# Mutating a nanobody against a putative pterin-4-alpha-carbinolamine dehydratase

The target is a putative pterin-4-alpha-carbinolamine dehydratase from Ulvibacterium.

Target sequence: MEKLSERTITERLEKFERWQYKDGAIEANFTFKDFREAFSMMTHIAFECEAHNHHPDWTNVYNSLKIRLNTHDAGGVTEKDFQLAHSIEEIIL

Starting nanobody, numbered sequentially along the chain: QVQLQESGGGLVQAGGSLRLSCAASGSILFITRWDWDRQAPGKQRELVATINVLGHTKYADSVKGRFTISRDNAKNTVYLQMNSLKPEDTAVYYCNARIFLPGLKAGNYWGQGTQVTVSS

Co-folded model of the target and the binder:
Amino acid sequence: MEKLSERTITERLEKFERWQYKDGAIEANFTFKDFREAFSMMTHIAFECEAHNHHPDWTNVYNSLKIRLNTHDAGGVTEKDFQLAHSIEEIIL
Amino acid sequence: QVQLQESGGGLVQAGGSLRLSCAASGSILFITRWDWDRQAPGKQRELVATINVLGHTKYADSVKGRFTISRDNAKNTVYLQMNSLKPEDTAVYYCNARIFLPGLKAGNYWGQGTQVTVSS
């Protein structure tokens, strides 16, 4: 899996309004109604991560969820990161 | 083996209502997202409505305010309530779902479609 150039990452992110390229990763922030919704969504995202065999660096504080994706073996952002971001966007809506 | 089956289509006069159902059968762990798509003759398939695991919804602009998607998790069933129907709503309606199976395998599954015809 090859790491993508910053130009390619920026172009791909045009389709991902909630995501930005930051510090070697693509990152999104999501806000839910309350903790129960945030944690329930995290649980379902976790199953998608297992299905992709690809896992985020993420932080939850109450109803807020920050998700960061990169590919450690490639030293940057790859197509795997965008594939998982797409799946996350599809279930969060 | 997972199967999705739509029902509730048919012929209706403009201004009328129909309720579509789609039931998923088989060995299912859970369903994270349901979609209703439609395809009119000579046109591309378009997303009509979607509902996620938290009950959040999105609709195509052409159906907002007239169509309502809902889900019954106990029955593994999604519904599309279609009100104030117009001739341009005539299409084959397809359900599809993101489904997790026992063993945590995931996939996208589609039904066979149900015809909705709205007459003037």
């Amino acid at each position: 899996m090859e790491k993508l150039s910053e130009r390619t990452i920026t172009e791909r992110l045009e389709k991902f309004e909630r995501w930005q390229y930051k510090d070697g990763a693509i990152e999104a922030n999501f806000t839910f109604k309350d903790f129960r919704e945030a944690f329930s969504m995290m649980t379902h995202i976790a199953f998608e991560c297992e299905a992709h065999n690809h896992h985020p660096d993420w932080t939850n504080v109450y109803n807020s969820l920050k998700i960061r994706l990169n590919t450690h073996d490639a030293g940057g952002v790859t197509e795997k990161d965008f594939q998982l971001a797409h799946s996350i966007e599809e279930i969060i809506l | 083996q997972v199967q999705l089956q739509e029902s509730g289509g048919g012929l209706v006069q403009a201004g009328g209502s129909l309720r579509l159902s789609c039931a998923a059968s088989g060995s299912i762990l859970f369903i994270t997202r349901w979609d209703w798509d439609r395809q009119a003759p000579g046109k591309q398939r378009e997303l009509v409505a979607t509902i996620n695991v938290l009950g959040h919804t999105k609709y195509a602009d052409s159906v907002k305010g007239r169509f309502t998607i809902s889900r019954d998790n106990a029955k593994n069933t999604v519904y599309l309530q279609m009100n104030s129907l117009k001739p341009e709503d005539t299409a084959v309606y397809y359900c599809n779902a993101r489904i997790f199976l026992p063993g945590l395998k995931a996939g996208n599954y589609w039904g066979q479609g149900t015809q909705v015809t709205v007459s003037s």

All structures and binding effects here were predicted by computer, not measured.

## CDR1 and the helix carrying H44

The first trial made two binder mutations, F30S in CDR1 and A106P in CDR3. F30 had rested against the target's H44 and F47, while A106 only grazed target A51. The predicted effect was positive, and this design became the baseline. S30 hydrogen-bonded to H44, P106 settled against A51, and binder L104 reached target E50. Either the new polar contact or a stiffer CDR3 could account for the gain.

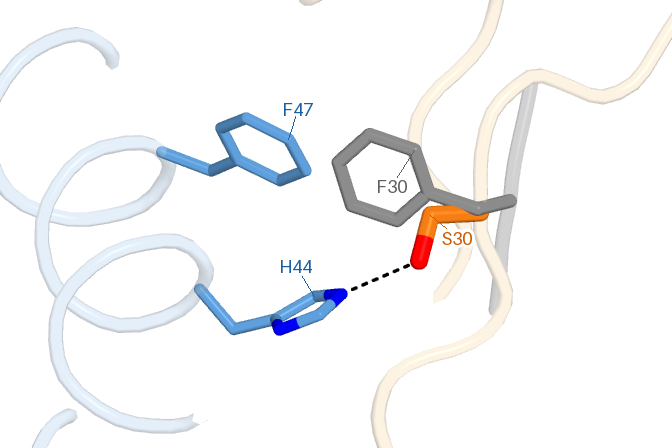
F30S beside target H44 and F47, with the old side chain gray, the new one orange and target residues blue. Each close-up shows one of several predicted models, with close polar atoms joined by dashes; the discussion ignores those that don't recur across predictions.

Next came S30L with L54I. S30 supplied the hydrogen bond to target H44, and L54, in CDR2, lay against target F32, E37 and M41. The variant was predicted to bind far worse. L30 leaned on H44 and F47, I54 kept leucine's partners, and binder L104 lost target E50. Giving up the hydrogen bond seemed the likelier cause.

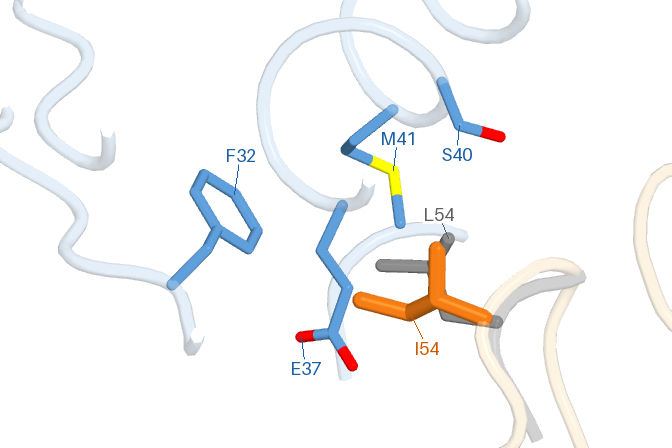
L54I with target F32, E37, S40 and M41.

## CDR3 at E48

L29I and R98Y changed a CDR1 leucine that brushed target F47 and a CDR3 arginine that formed a salt bridge with target E48. The pair was expected to hurt badly. I29 packed against F47, and Y98 both touched and hydrogen-bonded to E48, but binder R33 lost its bond to the backbone of target E90. A neutral hydroxyl was probably a poor substitute for a positive charge.

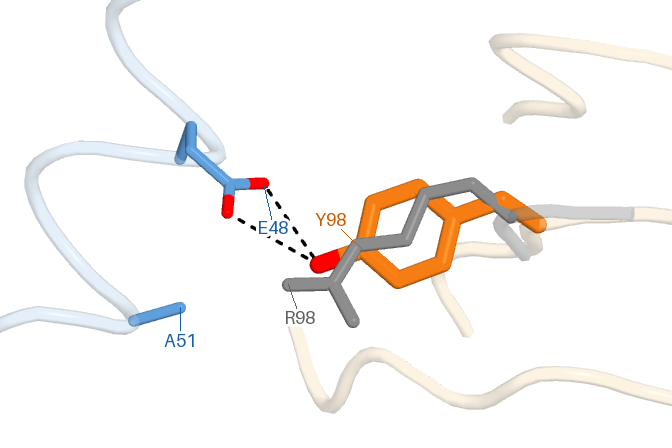
R98Y with target E48 and A51.

F100Y was tried with the reversion P106A. F100 had covered target F47 and E48, and P106 sat on target A51. The result was inferior by the score. Y100 kept both contacts and added a hydrogen bond to E48, whereas A106 hardly reached A51. Lost proline packing may have outweighed the new bond, or the hydroxyl may have been costly to strip of water.

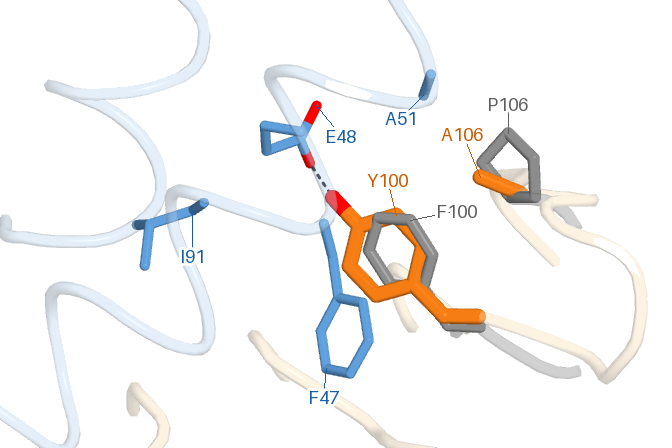
F100Y and P106A with target F47, E48, A51 and I91.

R98Y appeared again with K58V, altering the salt bridge to target E48 and a CDR2 lysine lying against target L93. This was expected to be a much weaker binder. No reliable bound arrangement emerged, so there were no new contacts to read. Both poor results with Y98 were consistent with a need for the charge.

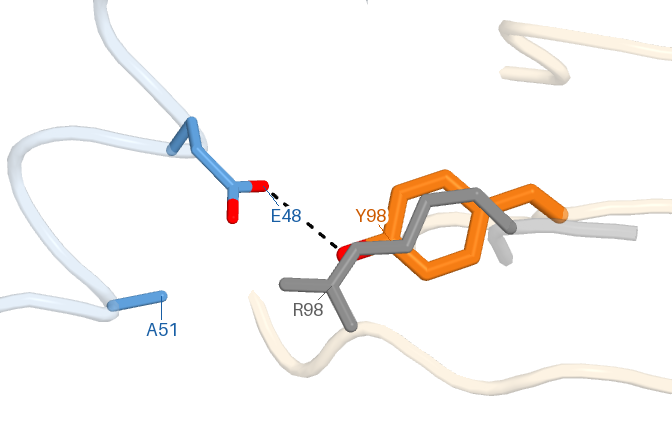
R98Y shown with target E48 and A51.

## CDR2 and the neighboring helices

N52G and L54F both fell in CDR2. N52 had hydrogen-bonded to the backbone of target I91 and I92 and touched L93, while L54 met target F32, E37 and M41. The predicted effect was strongly negative, and the nanobody could not be placed with confidence. Glycine cannot make asparagine's side-chain bonds, and phenylalanine may have crowded its site.

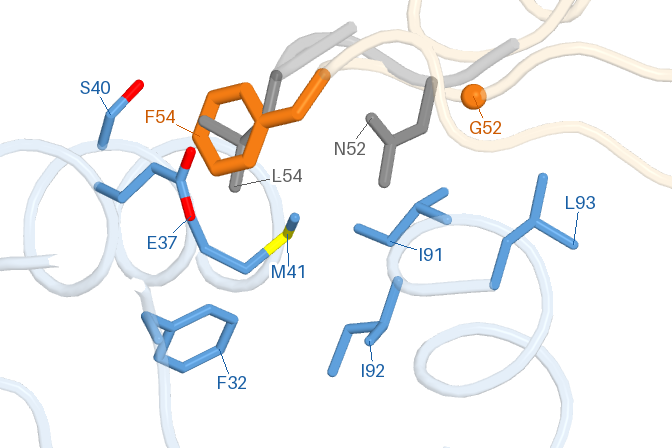
L54F and N52G with target F32, E37, S40, M41, I91, I92 and L93.

The following trial combined V53N and F100Y. V53 had rested on target H44, and F100 on target F47 and E48. Binding was predicted to be much worse. N53 stayed against H44 and hydrogen-bonded to it and target S40, while Y100 held F47 and bonded to E48. Binder T32 gained target I91, but L104 lost target E50. The extra hydrogen bonds may not have repaid the cost of burying polar groups.

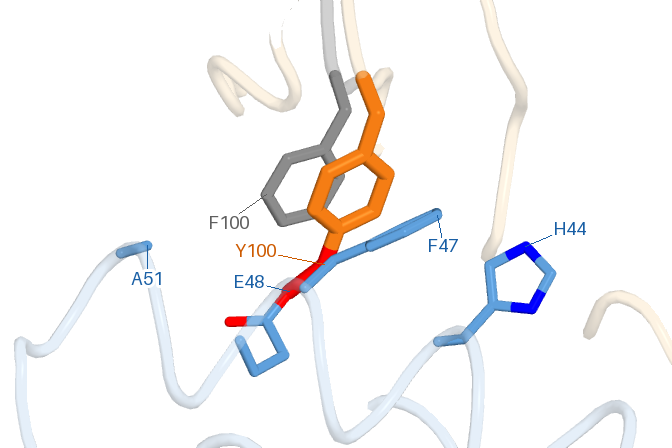
F100Y with target H44, F47, E48 and A51.

L54N and L104F replaced the leucine on target F32, E37 and M41 and the one on target F47 and E50. These mutations were expected to hurt. N54 touched E37 and hydrogen-bonded to its backbone and to target S40, but left F32 and M41. F104 kept only F47. Lost nonpolar packing was a plausible cause at either site.

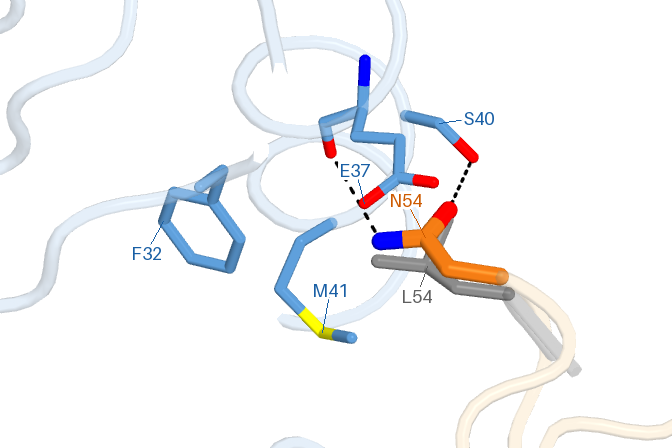
L54N with target F32, E37, S40 and M41.

## The loops around F47 and H44

R98H and F100L changed the binder's salt bridge to target E48 and its ring on target F47 and E48. By the score, the variant was far inferior. H98 made no lasting contact, and L100 touched only F47. Binder T32 picked up target I91, while L104 let go of target E50. Shorter and mostly uncharged, histidine probably could not stand in for arginine.

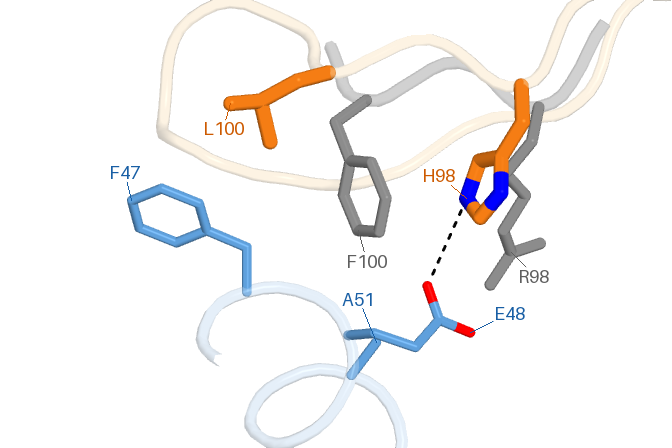
F100L and R98H with target F47, E48 and A51.

R33G and L104G removed two side chains. R33, in CDR1, had touched target E90 and hydrogen-bonded to its backbone, and L104 had lain on target F47 and E50. A much weaker binder was expected, and the model found no trustworthy pose. The glycines likely cost contacts and loosened the loops.

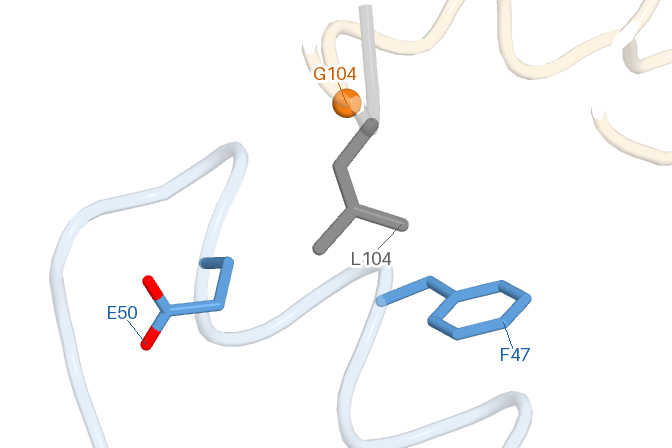
L104G, overlaid on the earlier design's pose, with target F47 and E50.

Another trial paired T32I with L104Q. Binder T32 had packed against target H44, and L104 against target F47 and E50. The predicted effect was large and negative. I32 touched target I91 instead, and Q104 found no steady partner. Binder K105 gained target A51, but F100 lost target E48. Both new side chains seemed poorly matched to the surfaces their predecessors had covered.

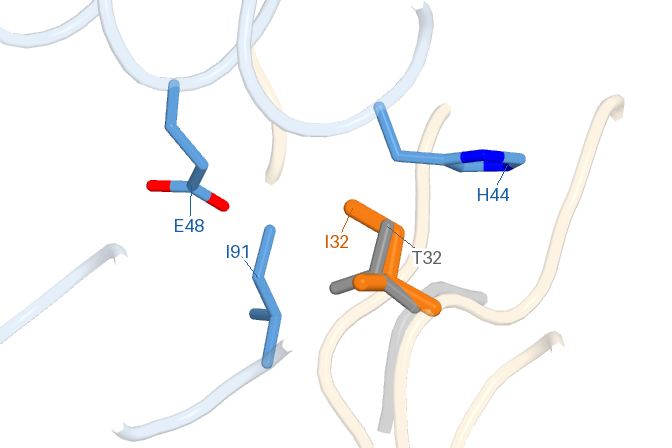
T32I with target H44, E48 and I91.

T32S was then tried with F100L, changing the threonine against target H44 and the phenylalanine against target F47 and E48. The design was predicted to bind better and became the baseline. S32 hydrogen-bonded to H44 and packed against it and target I91. L100 covered H44 and F47, while binder P106 extended onto F47 and E48. Smaller side chains may have let the loops sit closer. F100L's presence here also pointed to R98H as the trouble in their earlier pairing.

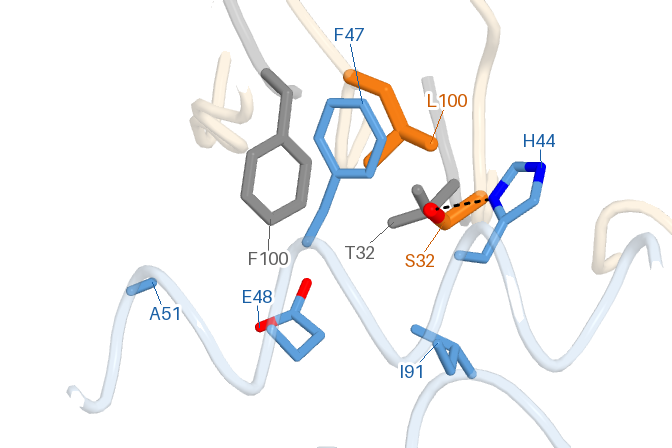
F100L and T32S with target F47, H44, E48, A51 and I91.

R98Q and L104I altered the salt bridge to target E48 and the leucine on target F47 and E50. They were expected to hurt severely, and no dependable complex was predicted. Like tyrosine and histidine, glutamine lacks arginine's firm positive charge, though isoleucine's different branching could also have contributed.

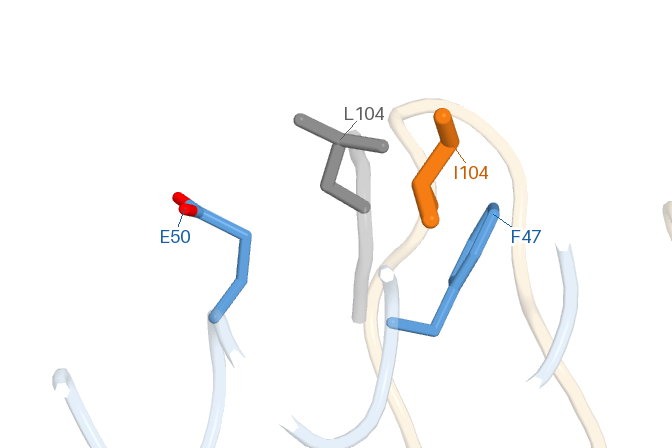
L104I, overlaid on the earlier design's pose, with target F47 and E50.

## CDR2 and the target's C-terminus

L54I returned alongside H56R. L54 sat on target F32, E37 and M41, while H56 only skimmed target I92 and L93. This design was superior by the score and took over as the baseline. I54 kept the same partners. R56 hydrogen-bonded to the backbone of target T31 and I92 and lay against F32 and L93, despite the nearby like charge of target R18. Arginine's reach was the likelier source of the gain, although it was not tested alone.

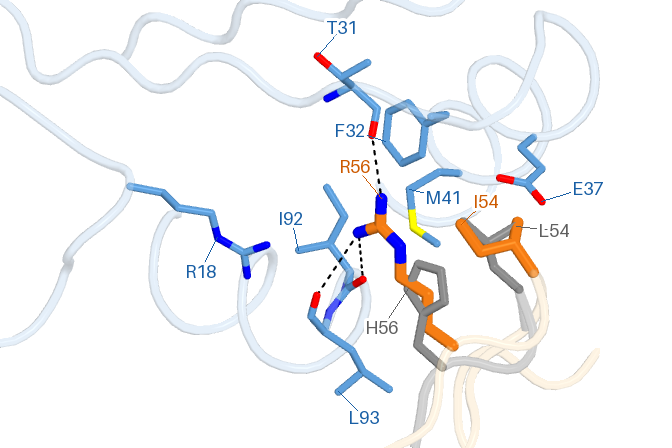
L54I and H56R with target R18, T31, F32, E37, M41, I92 and L93.

## CDR3 over F47

L100P and L104R replaced the leucine on target H44 and F47 and the leucine on F47 and target E50. The predicted effect was negative. P100 kept both partners, but R104 made no stable contact, even with the acidic E50. Binder K105 gained target A51, while L29 lost a contact it had acquired with F47. Thinner nonpolar cover on F47 may have been responsible.

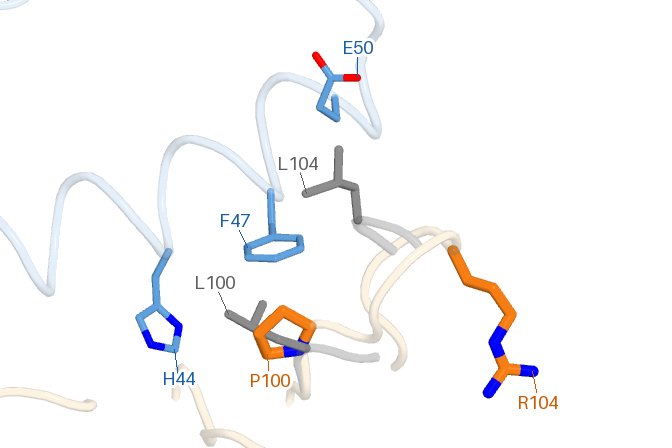
L100P and L104R with target H44, F47 and E50.

The same leucines, spanning target H44, F47 and E50, became aromatic in L100F and L104Y. This variant was expected to be a weaker binder. F100 traded H44 for target E48, and Y104 kept only F47. Binder S32 lost its hydrogen bond to H44, and P106 lost E48, suggesting that the rings disturbed the fit of their neighbors.

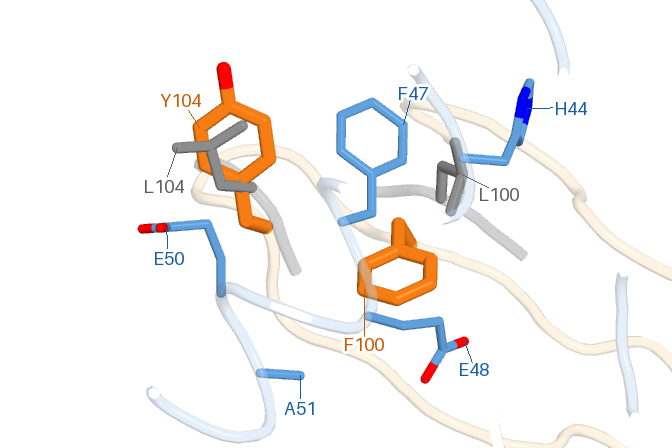
L100F and L104Y with target H44, F47, E48, E50 and A51.

L104Q and P106Q changed the leucine on target F47 and E50 and the proline on target F47, E48 and A51. The design was predicted to bind worse. Q104 scarcely touched F47, Q106 packed on it and hydrogen-bonded to its backbone, and binder L29 lost it. Flexible polar chains apparently covered this patch less well.

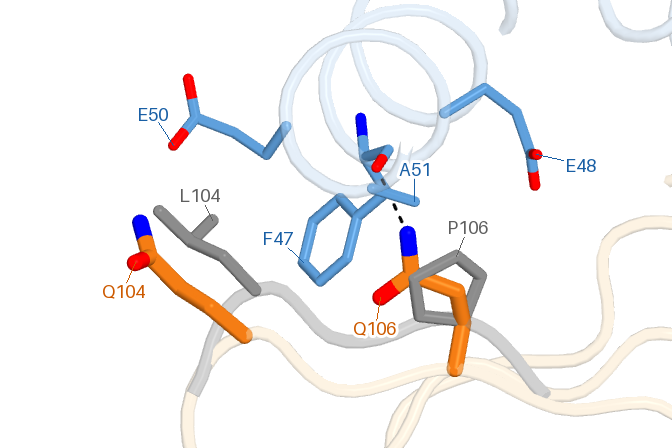
P106Q and L104Q with target F47, E48, E50 and A51.

L100D and L101R put charges in place of a leucine on target H44 and F47 and one at the fringe of F47. The variant was markedly inferior by the score. D100 still touched F47 but sat near the like charge of target E48, and R101 found no regular partner. Binder K105 gained target A51, but S30 and S32 lost their bonds to H44, and L104 left F47. Repulsion may have shifted the loops.

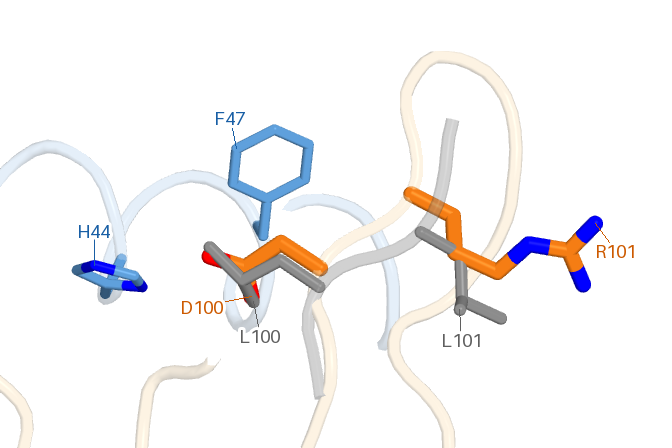
L100D and L101R with target H44 and F47.

## CDR1 at H44

S30G and S32L replaced the serines that hydrogen-bonded to target H44, of which S32 also packed on H44 and target I91. The mutations were expected to hurt greatly. G30 had no persistent contact, while L32 pressed against H44, I91 and target E48. Binder R33 gained packing on target E90, but K58 came near the like charge of target R18. Binder L29, L100 and L104 lost target F47, H44 and E50, respectively. Missing hydroxyls and added bulk probably unsettled the interface.

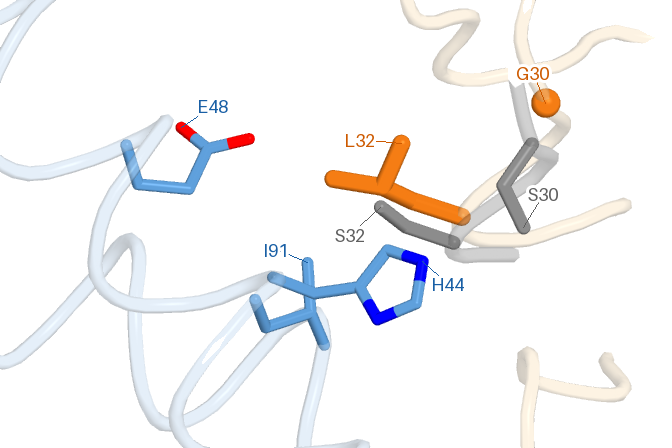
S32L and S30G with target H44, E48 and I91.

## What the target wants

The best design overall carried F30S, T32S, L54I, H56R, F100L and A106P. It was predicted to bind far better than the starting nanobody, with a confidently modelled interface.

Best sequence: QVQLQESGGGLVQAGGSLRLSCAASGSILSISRWDWDRQAPGKQRELVATINVIGRTKYADSVKGRFTISRDNAKNTVYLQMNSLKPEDTAVYYCNARILLPGLKPGNYWGQGTQVTVSS

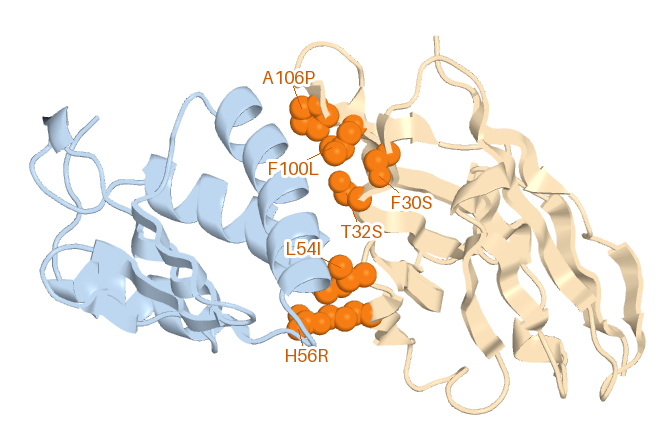
The whole final complex, with the target pale blue, the binder pale orange and side chains that differ from the start as orange spheres.

Because mutations came in pairs, single-position preferences are inferences. Around target H44, the predictions favor small hydrogen-bonding side chains at binder positions 30 and 32, with nonpolar V53 alongside. Over target F47, they favor the binder's aliphatic L29, L100, L104 and P106. Target E48 appears to need the positive charge of binder R98, since every variant without it fared far worse.

Toward the target's C-terminus, the predictions favor binder R33 pairing with E90, and binder N52 and R56 bonding to exposed backbone. The binder's T50 and K58 rest on target L93, and leucine or isoleucine at position 54 covers target F32 and M41.

The predictions argue against bulk at binder positions 30 and 32, an acid near target E48, and glycine in place of contacting side chains. They also disfavor replacing L104 or trading nonpolar packing for extra hydrogen bonds.